The target is a DRBM domain-containing protein from Sordariales.

Target sequence: MAYCRWTDMLKEICRVNNIAEPEYKLFSDRRGGRTAWSSTVYVSGAPYNSRFWYDGQYLQNAREDAAEVALKCIMPVLMCSPASSPSTSSTTPNLGRRY

Starting minibinder sequence: SPYSVNAQAYVKDGYVIPEIKLRLPGEKVTLIIRRLYDDLSDSEPLVVKASLLDGNGNIIKIKIEIGKKSVTVTLYDENGNFLDKDTVKVKNQ

Nothing here has been measured in the lab: the structures and all effects on binding are computed predictions.

The first candidate makes L31V and R35Y, both in the binder's third strand, and ranks level with the starting design. Valine rests against the target's L26 and W37 as leucine did, so this hydrophobic patch seems to accept a smaller side chain. Binder R35 had a backbone hydrogen bond with target R30, whereas the tyrosine lies against R30 and hydrogen-bonds to target S28. The starting design remains the template, the best design so far, on which each new candidate is built.

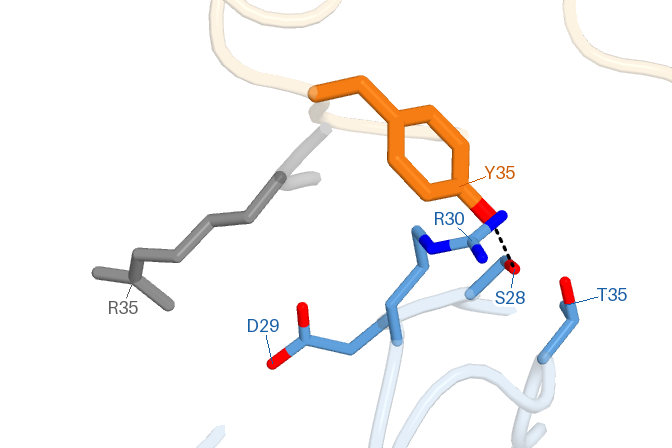
R35Y beside target S28, D29, R30 and T35, with the old side chain in gray, the new one in orange and target residues in blue. In every panel, a dashed line is a polar contact in that particular model; the text counts only contacts that most of the models share.

With I32L in the third strand and A50L in the fourth, the candidate ranks lower. L32 keeps isoleucine's backbone bonds to target L26 and S28 and its contact with F27. L50 reaches beyond target G56 to W37 and L59, but binder R34 loses its backbone pairing with target S28, and binder Y37 and L46 leave target R30. The added bulk may push the neighboring strands out of position. Neither change is kept.

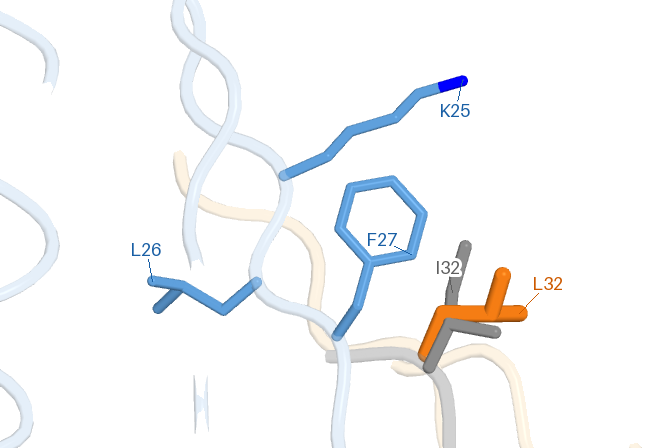
I32L with target K25, L26 and F27.

K28R and V29I, neighbors in the third strand, rank higher. K28 only grazed target Y24, while arginine forms a salt bridge with target E23. Isoleucine keeps valine's contact with target L26 and extends to R63 on the target's helix, adding nonpolar surface while retaining the branched shape that suits a strand. Either could account for the gain, and both enter the template.

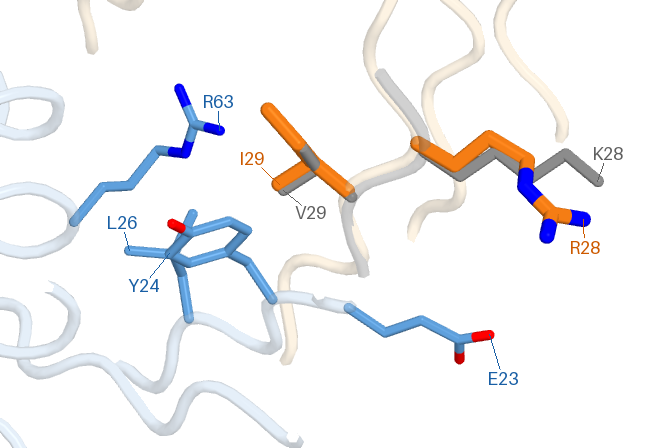
V29I and K28R with target E23, Y24, L26 and R63.

T30M with R34M, again in the third strand, ranks far lower, and the binder can no longer be placed reliably. In the template, T30 pairs through its backbone with target Y24 and L26. R34 pairs with target S28, leans on F27 and forms a salt bridge with D29. Methionine offers neither threonine's strong preference for strands nor arginine's charge, so either loss could matter. The template stays.

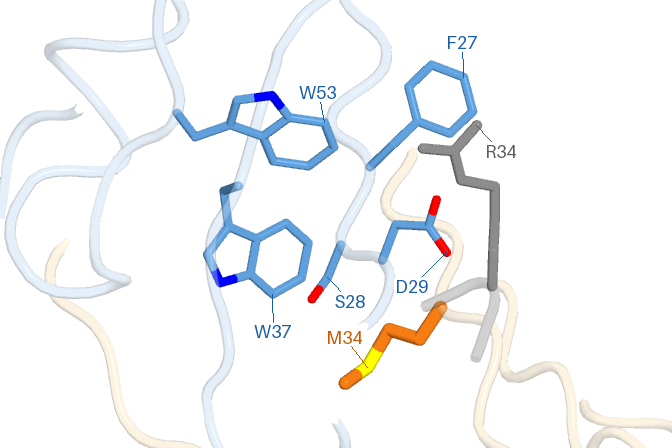
R34M, laid onto the template's pose, with target F27, S28, D29, W37 and W53.

The pairing of E27K in the third strand with Y37I in a loop also ranks far lower. E27 formed a salt bridge with target R63. Lysine finds a hydrogen bond to target Q60 but puts a positive charge beside that arginine, and binder G26 loses its bond to target K11. Binder Y37 had only brushed target R31, and isoleucine makes no lasting contact. Charge repulsion is a plausible cause, though it is not tested alone. Both changes are dropped.

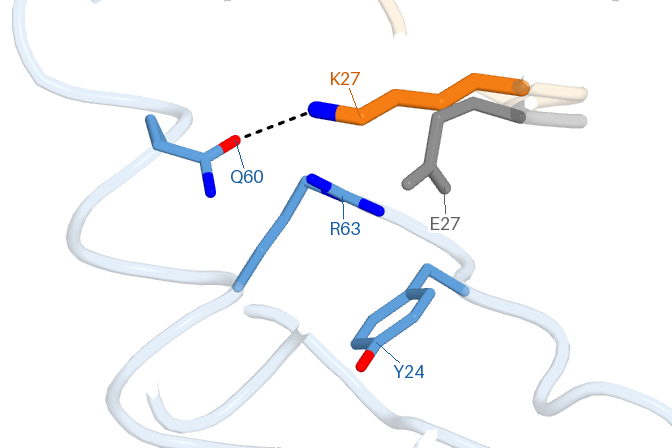
E27K with target Y24, Q60 and R63.

A candidate carrying E27I and I32L ranks about the same as the template, which is retained. I27 gives up the salt bridge to target R63 and settles against target Y24, so the bridge appears replaceable. L32 again preserves the backbone pairing and the contact with target F27. Its apparent harmlessness here points to A50L as the likelier problem when those two came together.

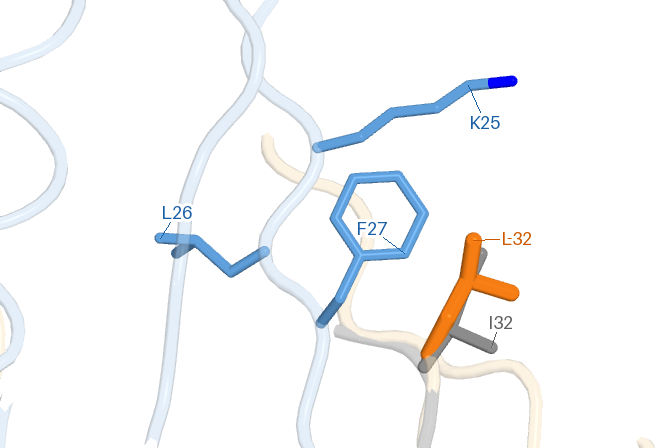
I32L with target K25, L26 and F27.

A50L returns with L52Y, both in the fourth strand, and the result ranks far lower. L50 gains target W37 and keeps L59 but leaves G56. Y52 hydrogen-bonds to target R63, giving up leucine's packing against L59 and R63. Binder I29 also loses R63, and G26 loses target K11. Larger side chains may hold the binder away from the target's helix. The template is unchanged.

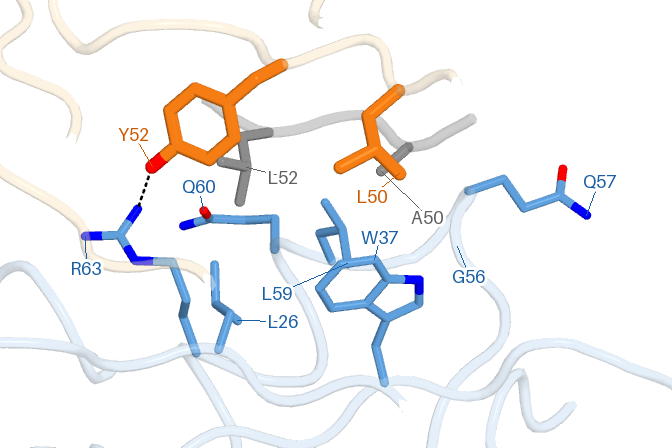
A50L and L52Y with target L26, W37, G56, Q57, L59, Q60 and R63.

Next come G26W, in the loop before the third strand, and I29Q, which together rank lower. The glycine backbone hydrogen-bonded to target K11, whereas tryptophan merely skims K11 and E21. Q29 still lies against target L26 and R63, and adds hydrogen bonds to R63 and the backbone of Y24. These gains do not rescue the candidate, perhaps because the loop needs glycine's flexibility, and it is set aside.

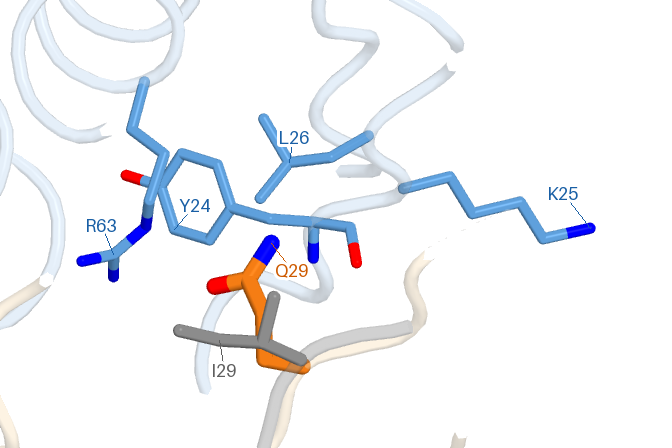
I29Q with target Y24, K25, L26 and R63.

L31P and I33G rank far lower, with no dependable placement on the target. In the template's third strand, L31 covers target L26 and W37, and I33 covers S28 and W37. Proline lacks the backbone NH used in a sheet, and glycine has no side chain to pack, so both the strand and its hydrophobic face probably suffer. Neither goes forward.

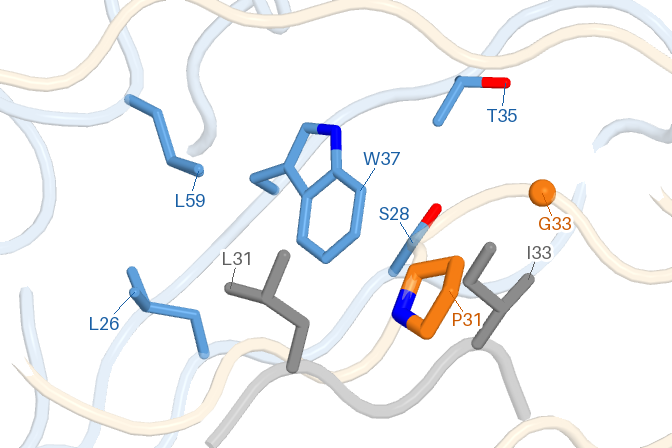
L31P and I33G, laid onto the template's pose, with target L26, S28, T35, W37 and L59.

Combining E27K with I32V gives a candidate that ranks lower and docks differently. K27 lies against target Y58 instead of bridging to R63. V32 pairs with and rests on target W53, abandoning L26, F27 and S28. Because the whole binder has moved, these contacts say little about either side chain, though a lysine unwelcome near target R63 would fit both E27K results. The template holds.

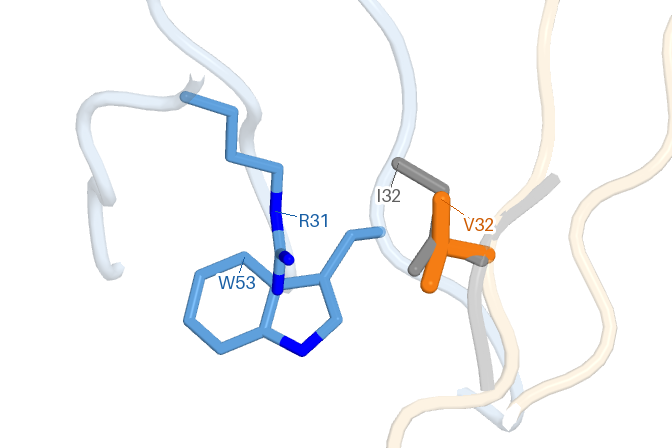
I32V, with the old binder laid onto the new pose, beside target R31 and W53.

P18A in the second strand and G55S in the loop after the fourth rank higher. Position 18 has no persistent target contact before or after, and S55 only just reaches target R5, which glycine did not. Binder R34 even loses its packing on target F27. The contacts do not explain the gain, although removing a proline from a strand may steady the binder's own fold. Both changes are carried forward.

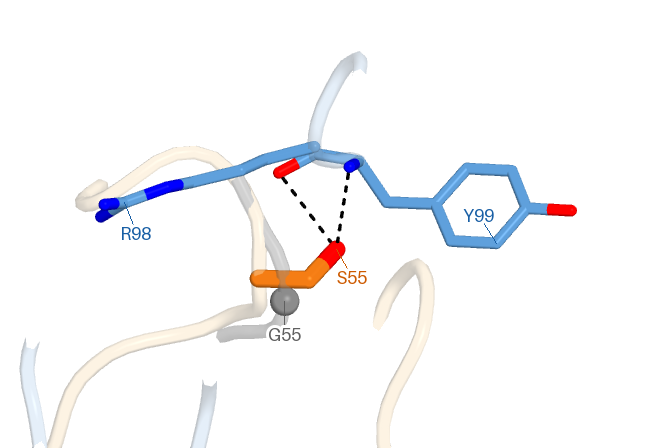
G55S with target R98 and Y99.

Adding Q8K in the first strand and D54Q in the fourth yields a candidate that ranks higher. Position 8 stays clear of the interface. D54 had no stable contact, but Q54 makes a backbone hydrogen bond with target R5, while binder S51 and L52 gain packing against target Q57 and Q60, respectively. The fourth strand seems to sit more snugly, although the two changes cannot be separated. This becomes the template.

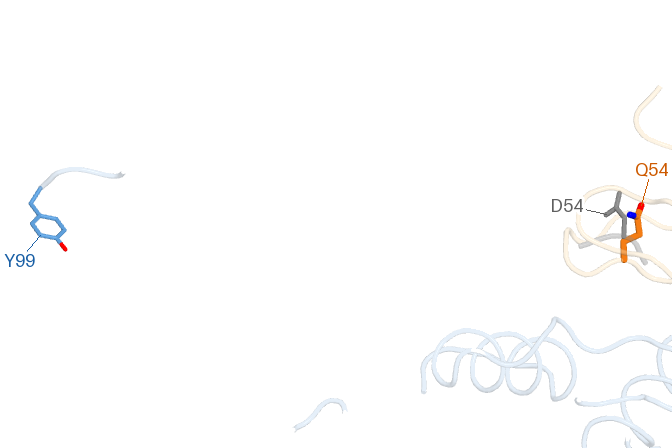
D54Q with target Y99.

K49T and L52D, in the fourth strand, leave the rank essentially unchanged. Threonine, like lysine, hardly meets target G56. D52 loses leucine's contact with target L59 and lies along Q57, Y58 and Q60, so position 52 need not be hydrophobic. Binder Q54 loses its bond to target R5, while binder R28 gains backbone pairing with target Y24. Gains and losses may cancel, and the template stays.

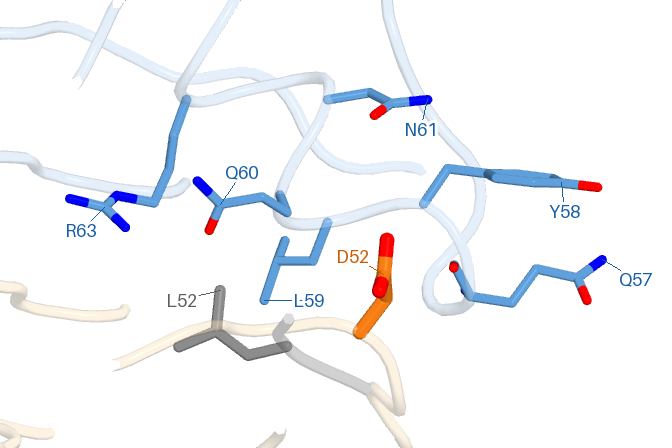
L52D with target Q57, Y58, L59, Q60, N61 and R63.

When L31T accompanies L52E, the candidate ranks far lower and has no well-defined pose. The template's leucines cover target L26 and W37 from position 31, and L59 and Q60 from position 52. Since valine was tolerated at 31 and aspartate at 52, suspicion falls on burying threonine's hydroxyl in a hydrophobic patch. The longer glutamate may also contribute, and both changes are discarded.

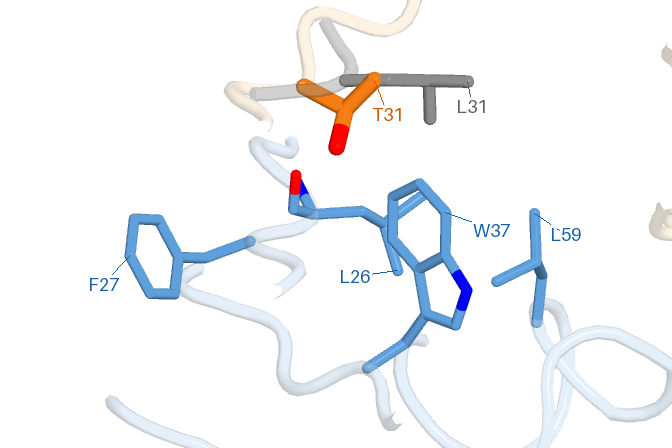
L31T, laid onto the template's pose, with target L26, F27, W37 and L59.

R34H with A50P ranks far lower. Histidine makes only glancing contact with target S28, losing arginine's backbone pairing there and its salt bridge to D29. Proline leaves target L59 and scarcely reaches G56. Next to it, binder S51 loses its backbone bond with target G56, and L52 comes off L59 and Q60, as might be expected when proline distorts a strand. The template is kept.

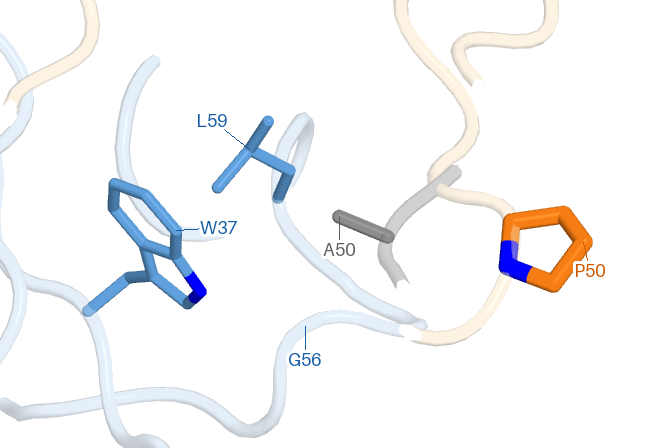
A50P with target W37, G56 and L59.

The candidate with R34I and Q54N likewise ranks far lower. I34 loses the pairing with target S28 and the bridge to D29, and the shorter N54 stays near target R5 without bonding. Binder I64, in the fifth strand, also leaves target W37. The bond to R5 was lost earlier without a fall in rank, which makes R34 the stronger suspect. Neither change is adopted.

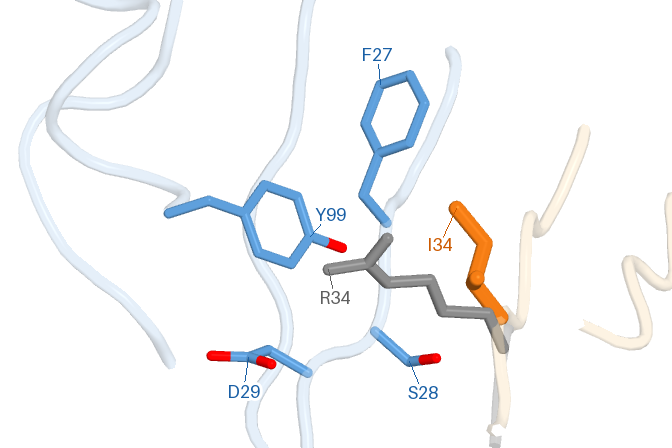
R34I with target F27, S28, D29 and Y99.

L46I and A50I, both in the fourth strand, rank far lower. Position 46 loses only a faint contact with target R30. I50 adds target W37 to alanine's contacts with G56 and L59, but binder L52 loses L59 and Q60, and binder R35 loses its hydrogen bond to target S28. Once more, bulk at position 50 seems to displace useful neighbors, and the template stands.

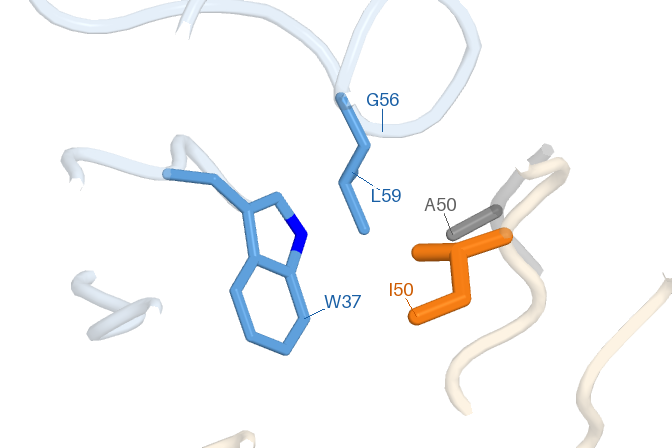
A50I with target W37, G56 and L59.

The best design overall carries Q8K, P18A, K28R, V29I, D54Q and G55S. It ranks far higher than the start, and its interface is predicted with confidence.

Final sequence: SPYSVNAKAYVKDGYVIAEIKLRLPGERITLIIRRLYDDLSDSEPLVVKASLLQSNGNIIKIKIEIGKKSVTVTLYDENGNFLDKDTVKVKNQ

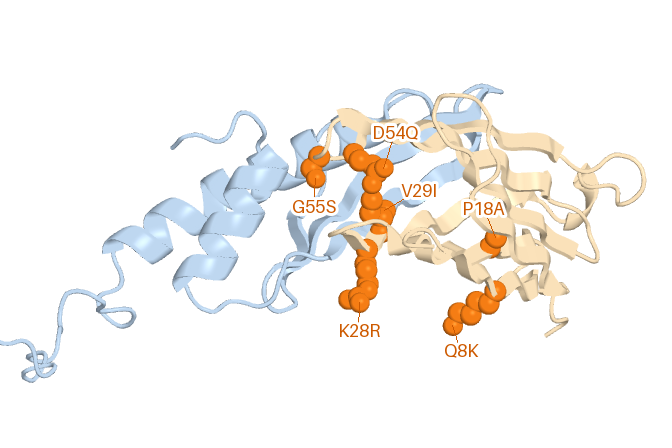
The final complex, with the target in pale blue, the binder in pale orange and side chains that differ from the start as orange spheres.

For this target, the predictions favor a binder that extends its sheet, with T30, I32 and R34 pairing through their backbones with target Y24, L26 and S28. Position 31 calls for a nonpolar side chain, leucine or valine, over target L26 and W37, supported by I33 and I64 nearby. Isoleucine or leucine at 32 suits target F27. Arginine is favored at 34, opposite target D29, since every candidate that replaces it ranks far lower, though always with a second change. Near target R63, the favored residues are isoleucine at 29 and glutamate or isoleucine at 27, with G26 bonding to target K11.

In the binder's fourth strand, the predictions favor a small alanine at 50 against target G56 and L59, the backbone bond from S51 to G56, and Q54 beside target R5. Position 52 accommodates leucine or aspartate. They disfavor bulk at 50, lysine at 27, a polar residue at 31, and proline or glycine within the contacting strands, with the caution that each was seen only alongside another change.